Researcher: What is the target?

Modeller: The flagellar protein FlgN from a Spirochaetales bacterium, possibly just one domain of it. The binder is a nanobody that sits against a mostly helical patch, where hydrophobic side chains lie among charged ones. Nothing here is measured in a lab: structures and outcomes alike are computed predictions.

Researcher: The target sequence is: MEDEIRRLNDLKTLMELQVEGLDDFQETQARVRQALTDRSWNDLEKALRALEFKAEGLRCLEERRDAAWNRLCANLSVDPLPVYRVFPHLNSPWRETISVLHRTLKIKALQLKGFTQGLNAYLQTASGMIRAVVDHADPGQKGRLYSKNGSLKTSGVRALVLDRHL

The starting nanobody is: QVQLVEYGGGSVQAGGYLRLSCVASGSTSGISLMGWYRQAPGKERELVASILLSFLPNYADSVKGRFTISRDNAKNTVYLQMNSLKPEDTAVYYCAAARFRAGDEPYWGQGTQVTVSS

In silico complex, binder last:
Amino acid sequence: MEDEIRRLNDLKTLMELQVEGLDDFQETQARVRQALTDRSWNDLEKALRALEFKAEGLRCLEERRDAAWNRLCANLSVDPLPVYRVFPHLNSPWRETISVLHRTLKIKALQLKGFTQGLNAYLQTASGMIRAVVDHADPGQKGRLYSKNGSLKTSGVRALVLDRHL
Amino acid sequence: QVQLVEYGGGSVQAGGYLRLSCVASGSTSGISLMGWYRQAPGKERELVASILLSFLPNYADSVKGRFTISRDNAKNTVYLQMNSLKPEDTAVYYCAAARFRAGDEPYWGQGTQVTVSS
């Protein structure tokens, strides 16, 4: 009983941090778009570096959240999937708390996926133009923005891939 | 603002150990992610380890089982215990910290040199 409440509190804390982290990540992606609009290559590098670090944190958080969910379901003796079938096994106020967080996360993950796909498409389309401008205006900046194979360093732009069962 | 200061770098023989620490000072409220990056000469900076909150660690494959990250929230300090050090661990190690809020930029330390002799 106290162990179940502790598991529920842990899950809630993880899910709340995911909500904040997804919003923050999307705002950091908006800084990439703004830096491109402003042609501020220093700001672009900073924003891409920030996305990389935050993406790593969000990946770790999703792995831990998924593990916490599976432990909760195992202790309730219920199948963790589909997620909506677990909620009736939770008492108030946990049923509403967890189900609202789940719905919120699902919506934000879908929004982030769409925003990330649009940003990646924009960066790929603009990559040749960015290279030409950087080569002409600031040759030293090229190494900070492009990898050795000539592609734009966009690893931090990729959306966090959340479990499709959210 | 937040300032990050790294301690514990130095020179050690292969197979040895070092413990790095990074102390955060200033307005540290809300920092949820801390970690260590490293950059060897002529190479790109790479993630070594990160810790979310004080209990969700993550490691690069190259350091798993040898390095341990931990965090003391009361001291606003993150540690990297580096065991079984190899010459390829030679790099400048940078502390990083971030909040998950409002698109805040991460904070970075100035780095500390780790040198591992064969």
């Amino acid at each position: 009983m106290e162990d179940e409440i502790r598991r529920l509190n842990d899950l809630k804390t993880l899910m709340e941090l995911q909500v904040e982290g997804l919003d923050d990540f999307q705002e950091t992606q908006a800084r990439v778009r703004q830096a491109l609009t402003d042609r501020s290559w220093n700001d672009l590098e900073k924003a891409l570096r920030a996305l990389e670090f935050k993406a790593e944190g969000l990946r770790c958080l999703e792995e831990r959240r998924d593990a916490a969910w599976n432990r909760l379901c195992a202790n309730l003796s219920v199948d963790p999937l589909p997620v909506y079938r677990v909620f009736p096994h939770l008492n108030s106020p946990w049923r509403e708390t967890i189900s609202v967080l789940h719905r919120t996360l699902k919506i934000k993950a879908l929004q982030l996926k769409g925003f990330t796909q649009g940003l990646n498409a924009y960066l790929q389309t603009a990559s040749g133009m960015i290279r030409a401008v950087v080569d002409h205006a600031d040759p030293g900046q090229k190494g900070r923005l492009y990898s050795k194979n000539g592609s734009l360093k966009t690893s931090g732009v990729r959306a966090l891939v959340l479990d499709r069962h959210l | 603002q937040v300032q990050l200061v790294e301690y514990g770098g130095g020179s050690v023989q292969a197979g040895g150990y070092l413990r790095l620490s990074c102390v955060a000072s200033g307005s540290t409220s809300g920092i949820s992610l801390m970690g260590w990056y490293r950059q060897a000469p002529g190479k790109e900076r790479e993630l070594v380890a990160s810790i979310l909150l004080s209990f969700l660690p993550n490691y690069a494959d190259s350091v798993k089982g040898r390095f341990t990250i931990s965090r003391d929230n009361a001291k606003n300090t993150v540690y990297l215990q580096m065991n079984s050090l190899k010459p390829e661990d030679t790099a400048v190690y940078y502390c990083a910290a971030a909040r998950f809020r409002a698109g805040d930029e991460p904070y970075w330390g100035q780095g500390t040199q780790v040198t591992v002799s064969s």

Numbering runs sequentially along each chain, without an antibody scheme. Each mutant is compared with the incumbent, the best design so far. What do L53Y in CDR2 and A102E in CDR3 do?

Modeller: The modelled interaction gets much weaker. Binder L53 rests on target L17, and A102 grazes target D24 and E27. Tyrosine may be too bulky, or glutamate may be repelled by those acids, but the mutant has no reliable placement to show which.

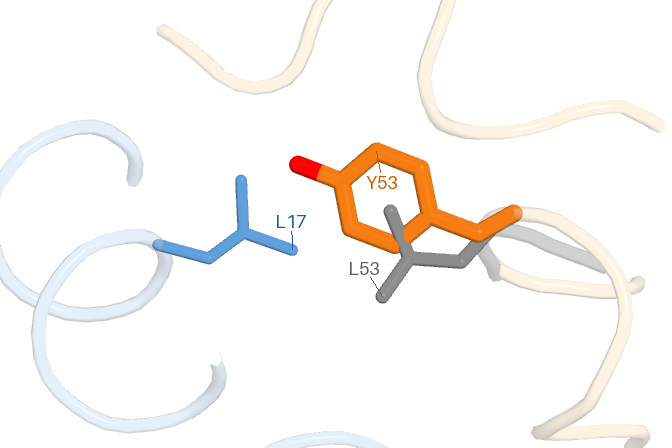
L53Y overlaid on the earlier pose near target L17, with the old side chain gray, the new one orange and target residues blue. In every panel, a dashed line is a polar contact in that particular model; the discussion ignores those that don't recur across predictions.

Researcher: What about F100Y and P106V, both in CDR3?

Modeller: Together they are predicted to be helpful, and this mutant becomes the incumbent. F100 lies against target L17, G21, K54, G57 and L58. Tyrosine gives up L17 and G57, reaches D24, and hydrogen-bonds to the backbone of K54 and L58. V106 keeps proline's contacts with target A50 and F53 and adds K54. Either the polar anchoring or the extra packing could explain the gain.

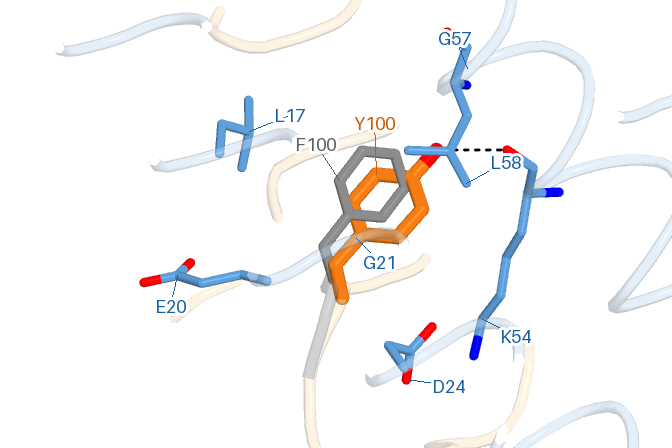
F100Y among target L17, G21, D24, K54, G57 and L58.

Researcher: Staying in CDR3, Y100R with D104W?

Modeller: That pair is predicted to be very harmful. Y100's contacts and D104's backbone bond to target K54 vanish as the nanobody adopts a different pose. There R100 meets target W41 and forms a salt bridge with D163, while W104 lies against W41, I130 and V133. These plausible contacts apparently cannot make up for the old ones.

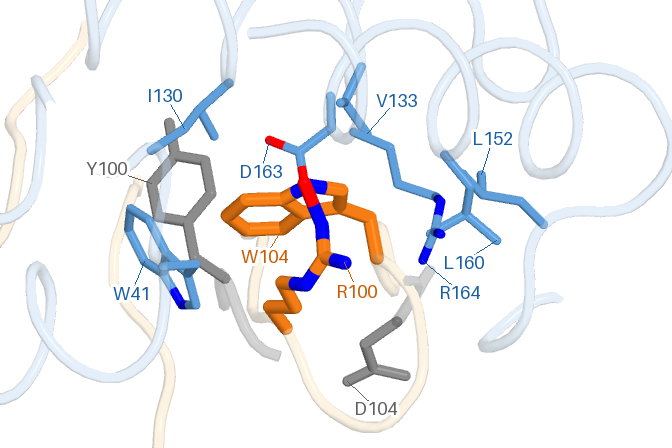
Y100R and D104W near target W41, I130, V133 and D163, with the old binder laid onto the new pose.

Researcher: And G35V in CDR1 with A96V in CDR3?

Modeller: The modelled interaction weakens sharply, leaving no trustworthy pose. In the incumbent, A96 presses on target F53 and G35 just brushes it. Branched valines may crowd the space that ring occupies.

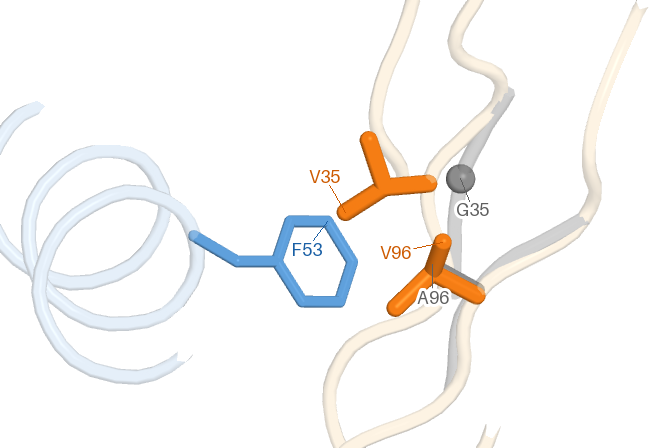
A96V and G35V superimposed on the earlier pose beside target F53.

Researcher: How about G35A, with L52D and L53Y in CDR2?

Modeller: They are predicted to be severely harmful, and the complex becomes uncertain. Binder L52 contacts target L17 and L61, with L53 also on L17. Aspartate would put a charge against those leucines, a likely cost, though tyrosine at 53 or a methyl near target F53 could contribute.

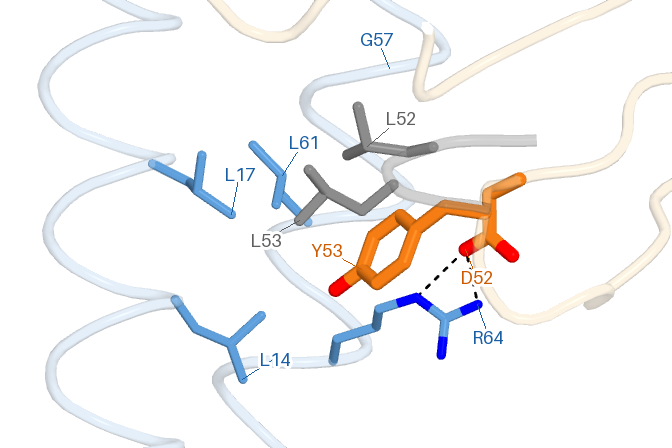
L52D and L53Y near target L14, L17, L61 and R64.

Researcher: What happens with L33V in CDR1 and L52S?

Modeller: The modelled interaction is far weaker, with no dependable arrangement. L33 normally covers target F53 and G57, and L52 covers L17 and L61. Both replacements are shorter and serine is polar, so hydrophobic packing is probably lost.

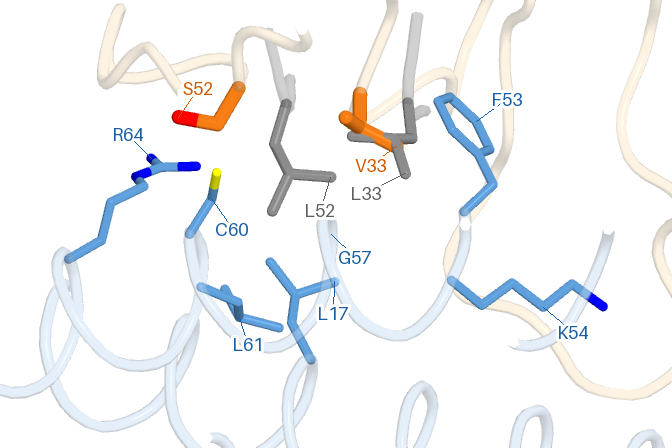
L33V and L52S with target L17, F53, G57 and L61.

Researcher: Next, F55W in CDR2, with R101N and E105W in CDR3?

Modeller: The predicted harm is large, and the nanobody's position is unresolved. F55 only skims target R64, E105 skims R31, and R101 bonds to D24 through its backbone, which asparagine could also do. Tryptophan's bulk may matter, but the contacts don't explain the drop.

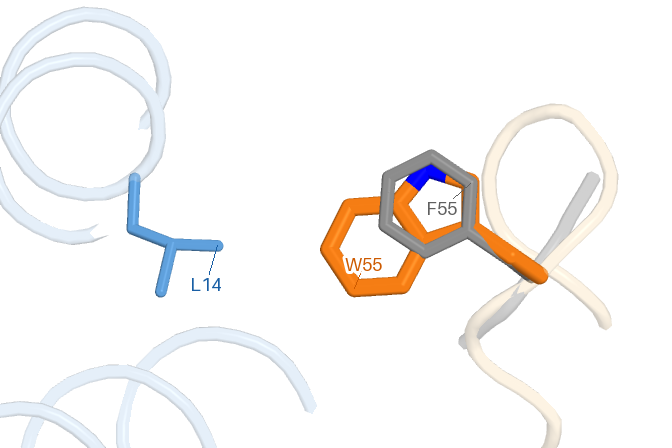
F55W placed on the earlier pose near target L14.

Researcher: L52F together with R99D in CDR3?

Modeller: This mutant's modelled interaction is much weaker and its pose unreliable. Phenylalanine stays hydrophobic but may not fit leucine's place against target L17 and L61. R99 lightly touches target D24 and K54, so reversing its charge could also cost something.

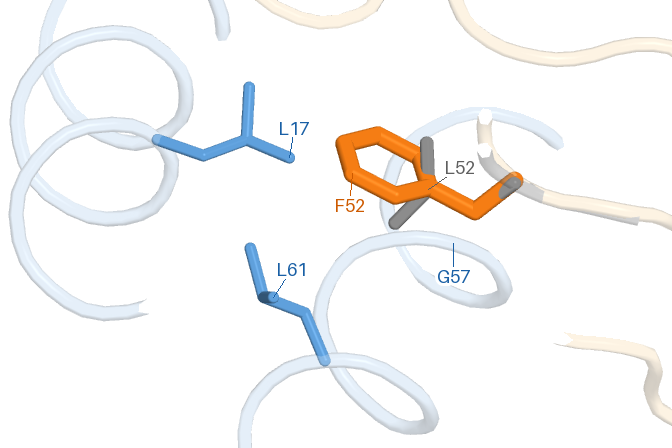
L52F overlaid on the earlier pose by target L17, G57 and L61.

Researcher: What of L56Y in CDR2, plus D104F and E105Q?

Modeller: The combination is predicted to be very harmful. Y56 keeps target R64 and adds L14. F104 trades its backbone bond to K54 for packing on T28, R31 and A50, while Q105 brushes K54 instead of R31. Binder G103 gains a backbone bond to K54 but loses those to D24 and R31, and R101 loses its bond to D24. The loop's hydrogen bonds seem to be worth more than the added packing.

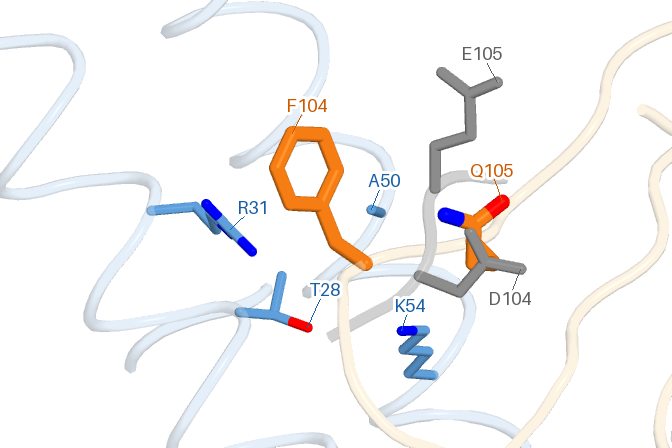
D104F and E105Q near target T28, R31, A50 and K54.

Researcher: And P57T in CDR2, with A102G and E105Q?

Modeller: The modelled interaction gets stronger, making this the incumbent. Where A102 only grazed target D24 and E27, G102 makes backbone hydrogen bonds to D24 and R31. Glycine's flexibility may let the loop settle closer. T57 and Q105 lose their faint contacts with target C60 and R31, respectively. Glycine is the likeliest contributor, though no mutant isolates it.

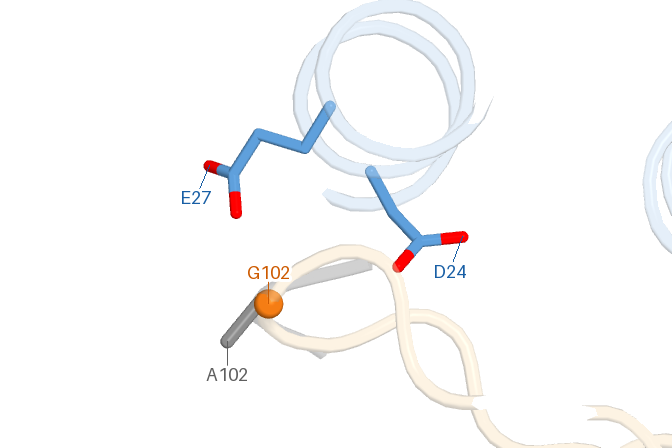
A102G beside target D24 and E27.

Researcher: What do S50G and F55L in CDR2 do?

Modeller: They weaken the modelled interaction greatly, and no convincing pose emerges. F55 now lies against target R64, and leucine lacks a flat ring to set against arginine. S50 hardly reaches target F53, though glycine there might loosen the binder's own structure.

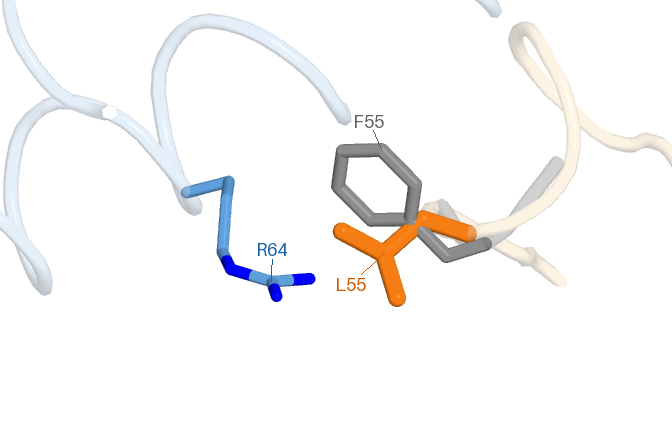
F55L superimposed on the earlier pose next to target R64.

Researcher: How do G30I and L33T in CDR1 fare with G102E?

Modeller: They are predicted to do substantial harm, leaving the placement in doubt. G30 has no lasting target contact. Threonine would cover target F53 and G57 less well than leucine, and glutamate would restrict the backbone at 102 while bringing negative charge near target D24.

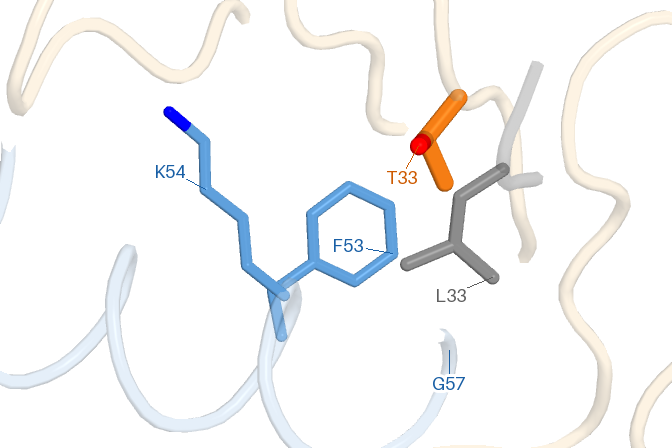
L33T with target F53, K54 and G57.

Researcher: What about L33K and R99K?

Modeller: A much weaker modelled interaction results, without a credible pose. R99K keeps the charge at a marginal contact with target D24 and K54. L33K puts a charge where leucine covered target F53 and G57, making it the stronger suspect.

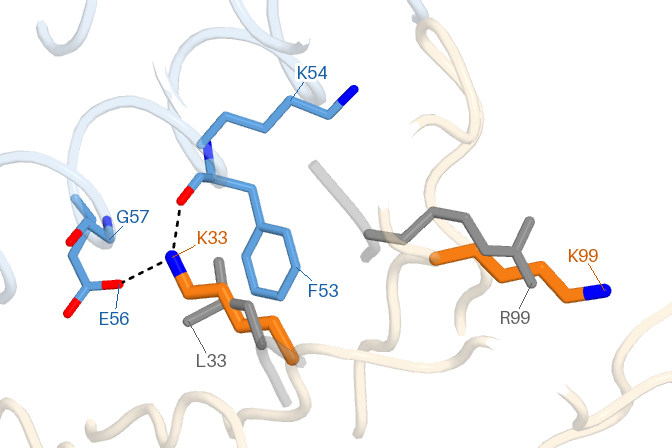
L33K and R99K near target F53, K54, E56 and G57.

Researcher: R101L with V106L?

Modeller: Those are predicted to be highly harmful, and the complex is poorly defined. Leucine may be too long for valine's spot on target A50 and F53. R101 bonds to target D24 through its backbone, but its charge might also suit that acidic neighbourhood.

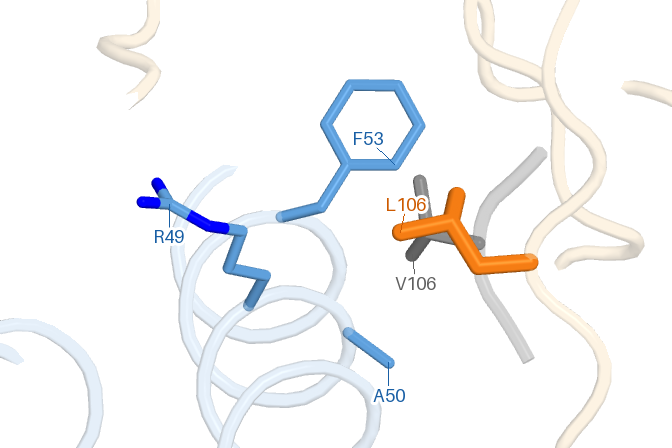
V106L by target R49, A50 and F53.

Researcher: And N58S in CDR2 with G103L in CDR3?

Modeller: The modelled interaction becomes far weaker, with no firm placement. N58 hydrogen-bonds to target R59 and touches C60, which serine may be too short to do. G103's backbone bonds to target D24 and R31, and leucine could obstruct that close approach.

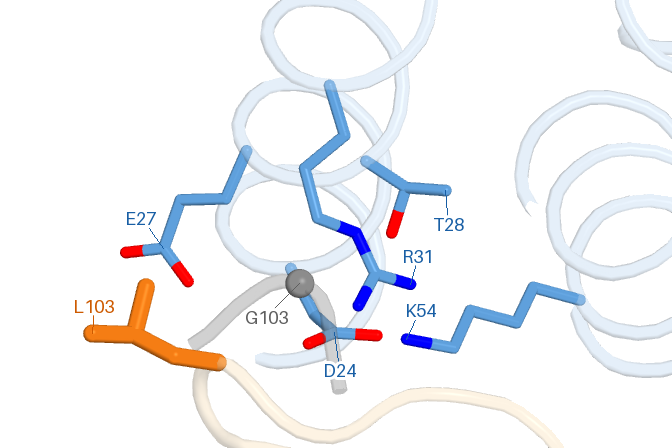
G103L among target D24, E27, T28, R31 and K54.

Researcher: Which design comes out best overall?

Modeller: The one carrying P57T, F100Y, A102G, E105Q and P106V. Its predicted interaction is far stronger than the starting design's, though the interface is modelled with only moderate confidence.

Its sequence is: QVQLVEYGGGSVQAGGYLRLSCVASGSTSGISLMGWYRQAPGKERELVASILLSFLTNYADSVKGRFTISRDNAKNTVYLQMNSLKPEDTAVYYCAAARYRGGDQVYWGQGTQVTVSS

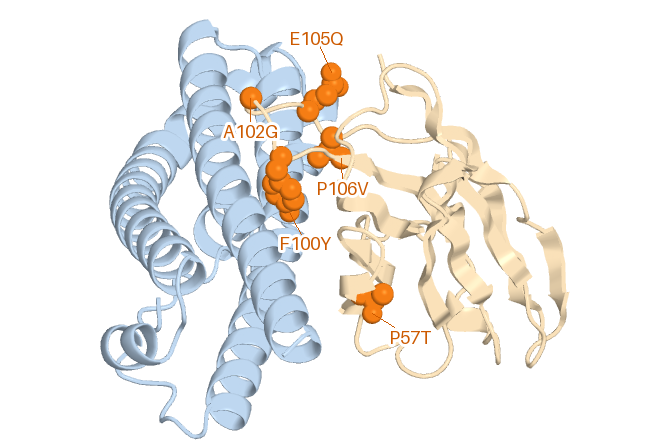
The final complex, with the target pale blue, the binder pale orange and side chains that differ from the start as orange spheres.

Researcher: So what does this target want from a binder?

Modeller: Mutations came in groups, so single-position preferences are inferences. The predictions favor a snug hydrophobic surface around target F53, built from binder L33, Y37, A96, A98 and V106, with glycine kept at 35. They favor leucines at 52, 53 and 56 over target L17 and L61, phenylalanine at 55 against target R64, and asparagine at 58 bonding to target R59.

In CDR3 they favor tyrosine at 100, which both packs and hydrogen-bonds, followed by R101, G102, G103 and D104, whose backbone engages target D24, R31 and K54. They disfavor charged or shorter residues at 33 and 52, extra bulk around target F53 and L17, glutamate at 102, and large hydrophobic side chains that could disrupt that loop's backbone bonds.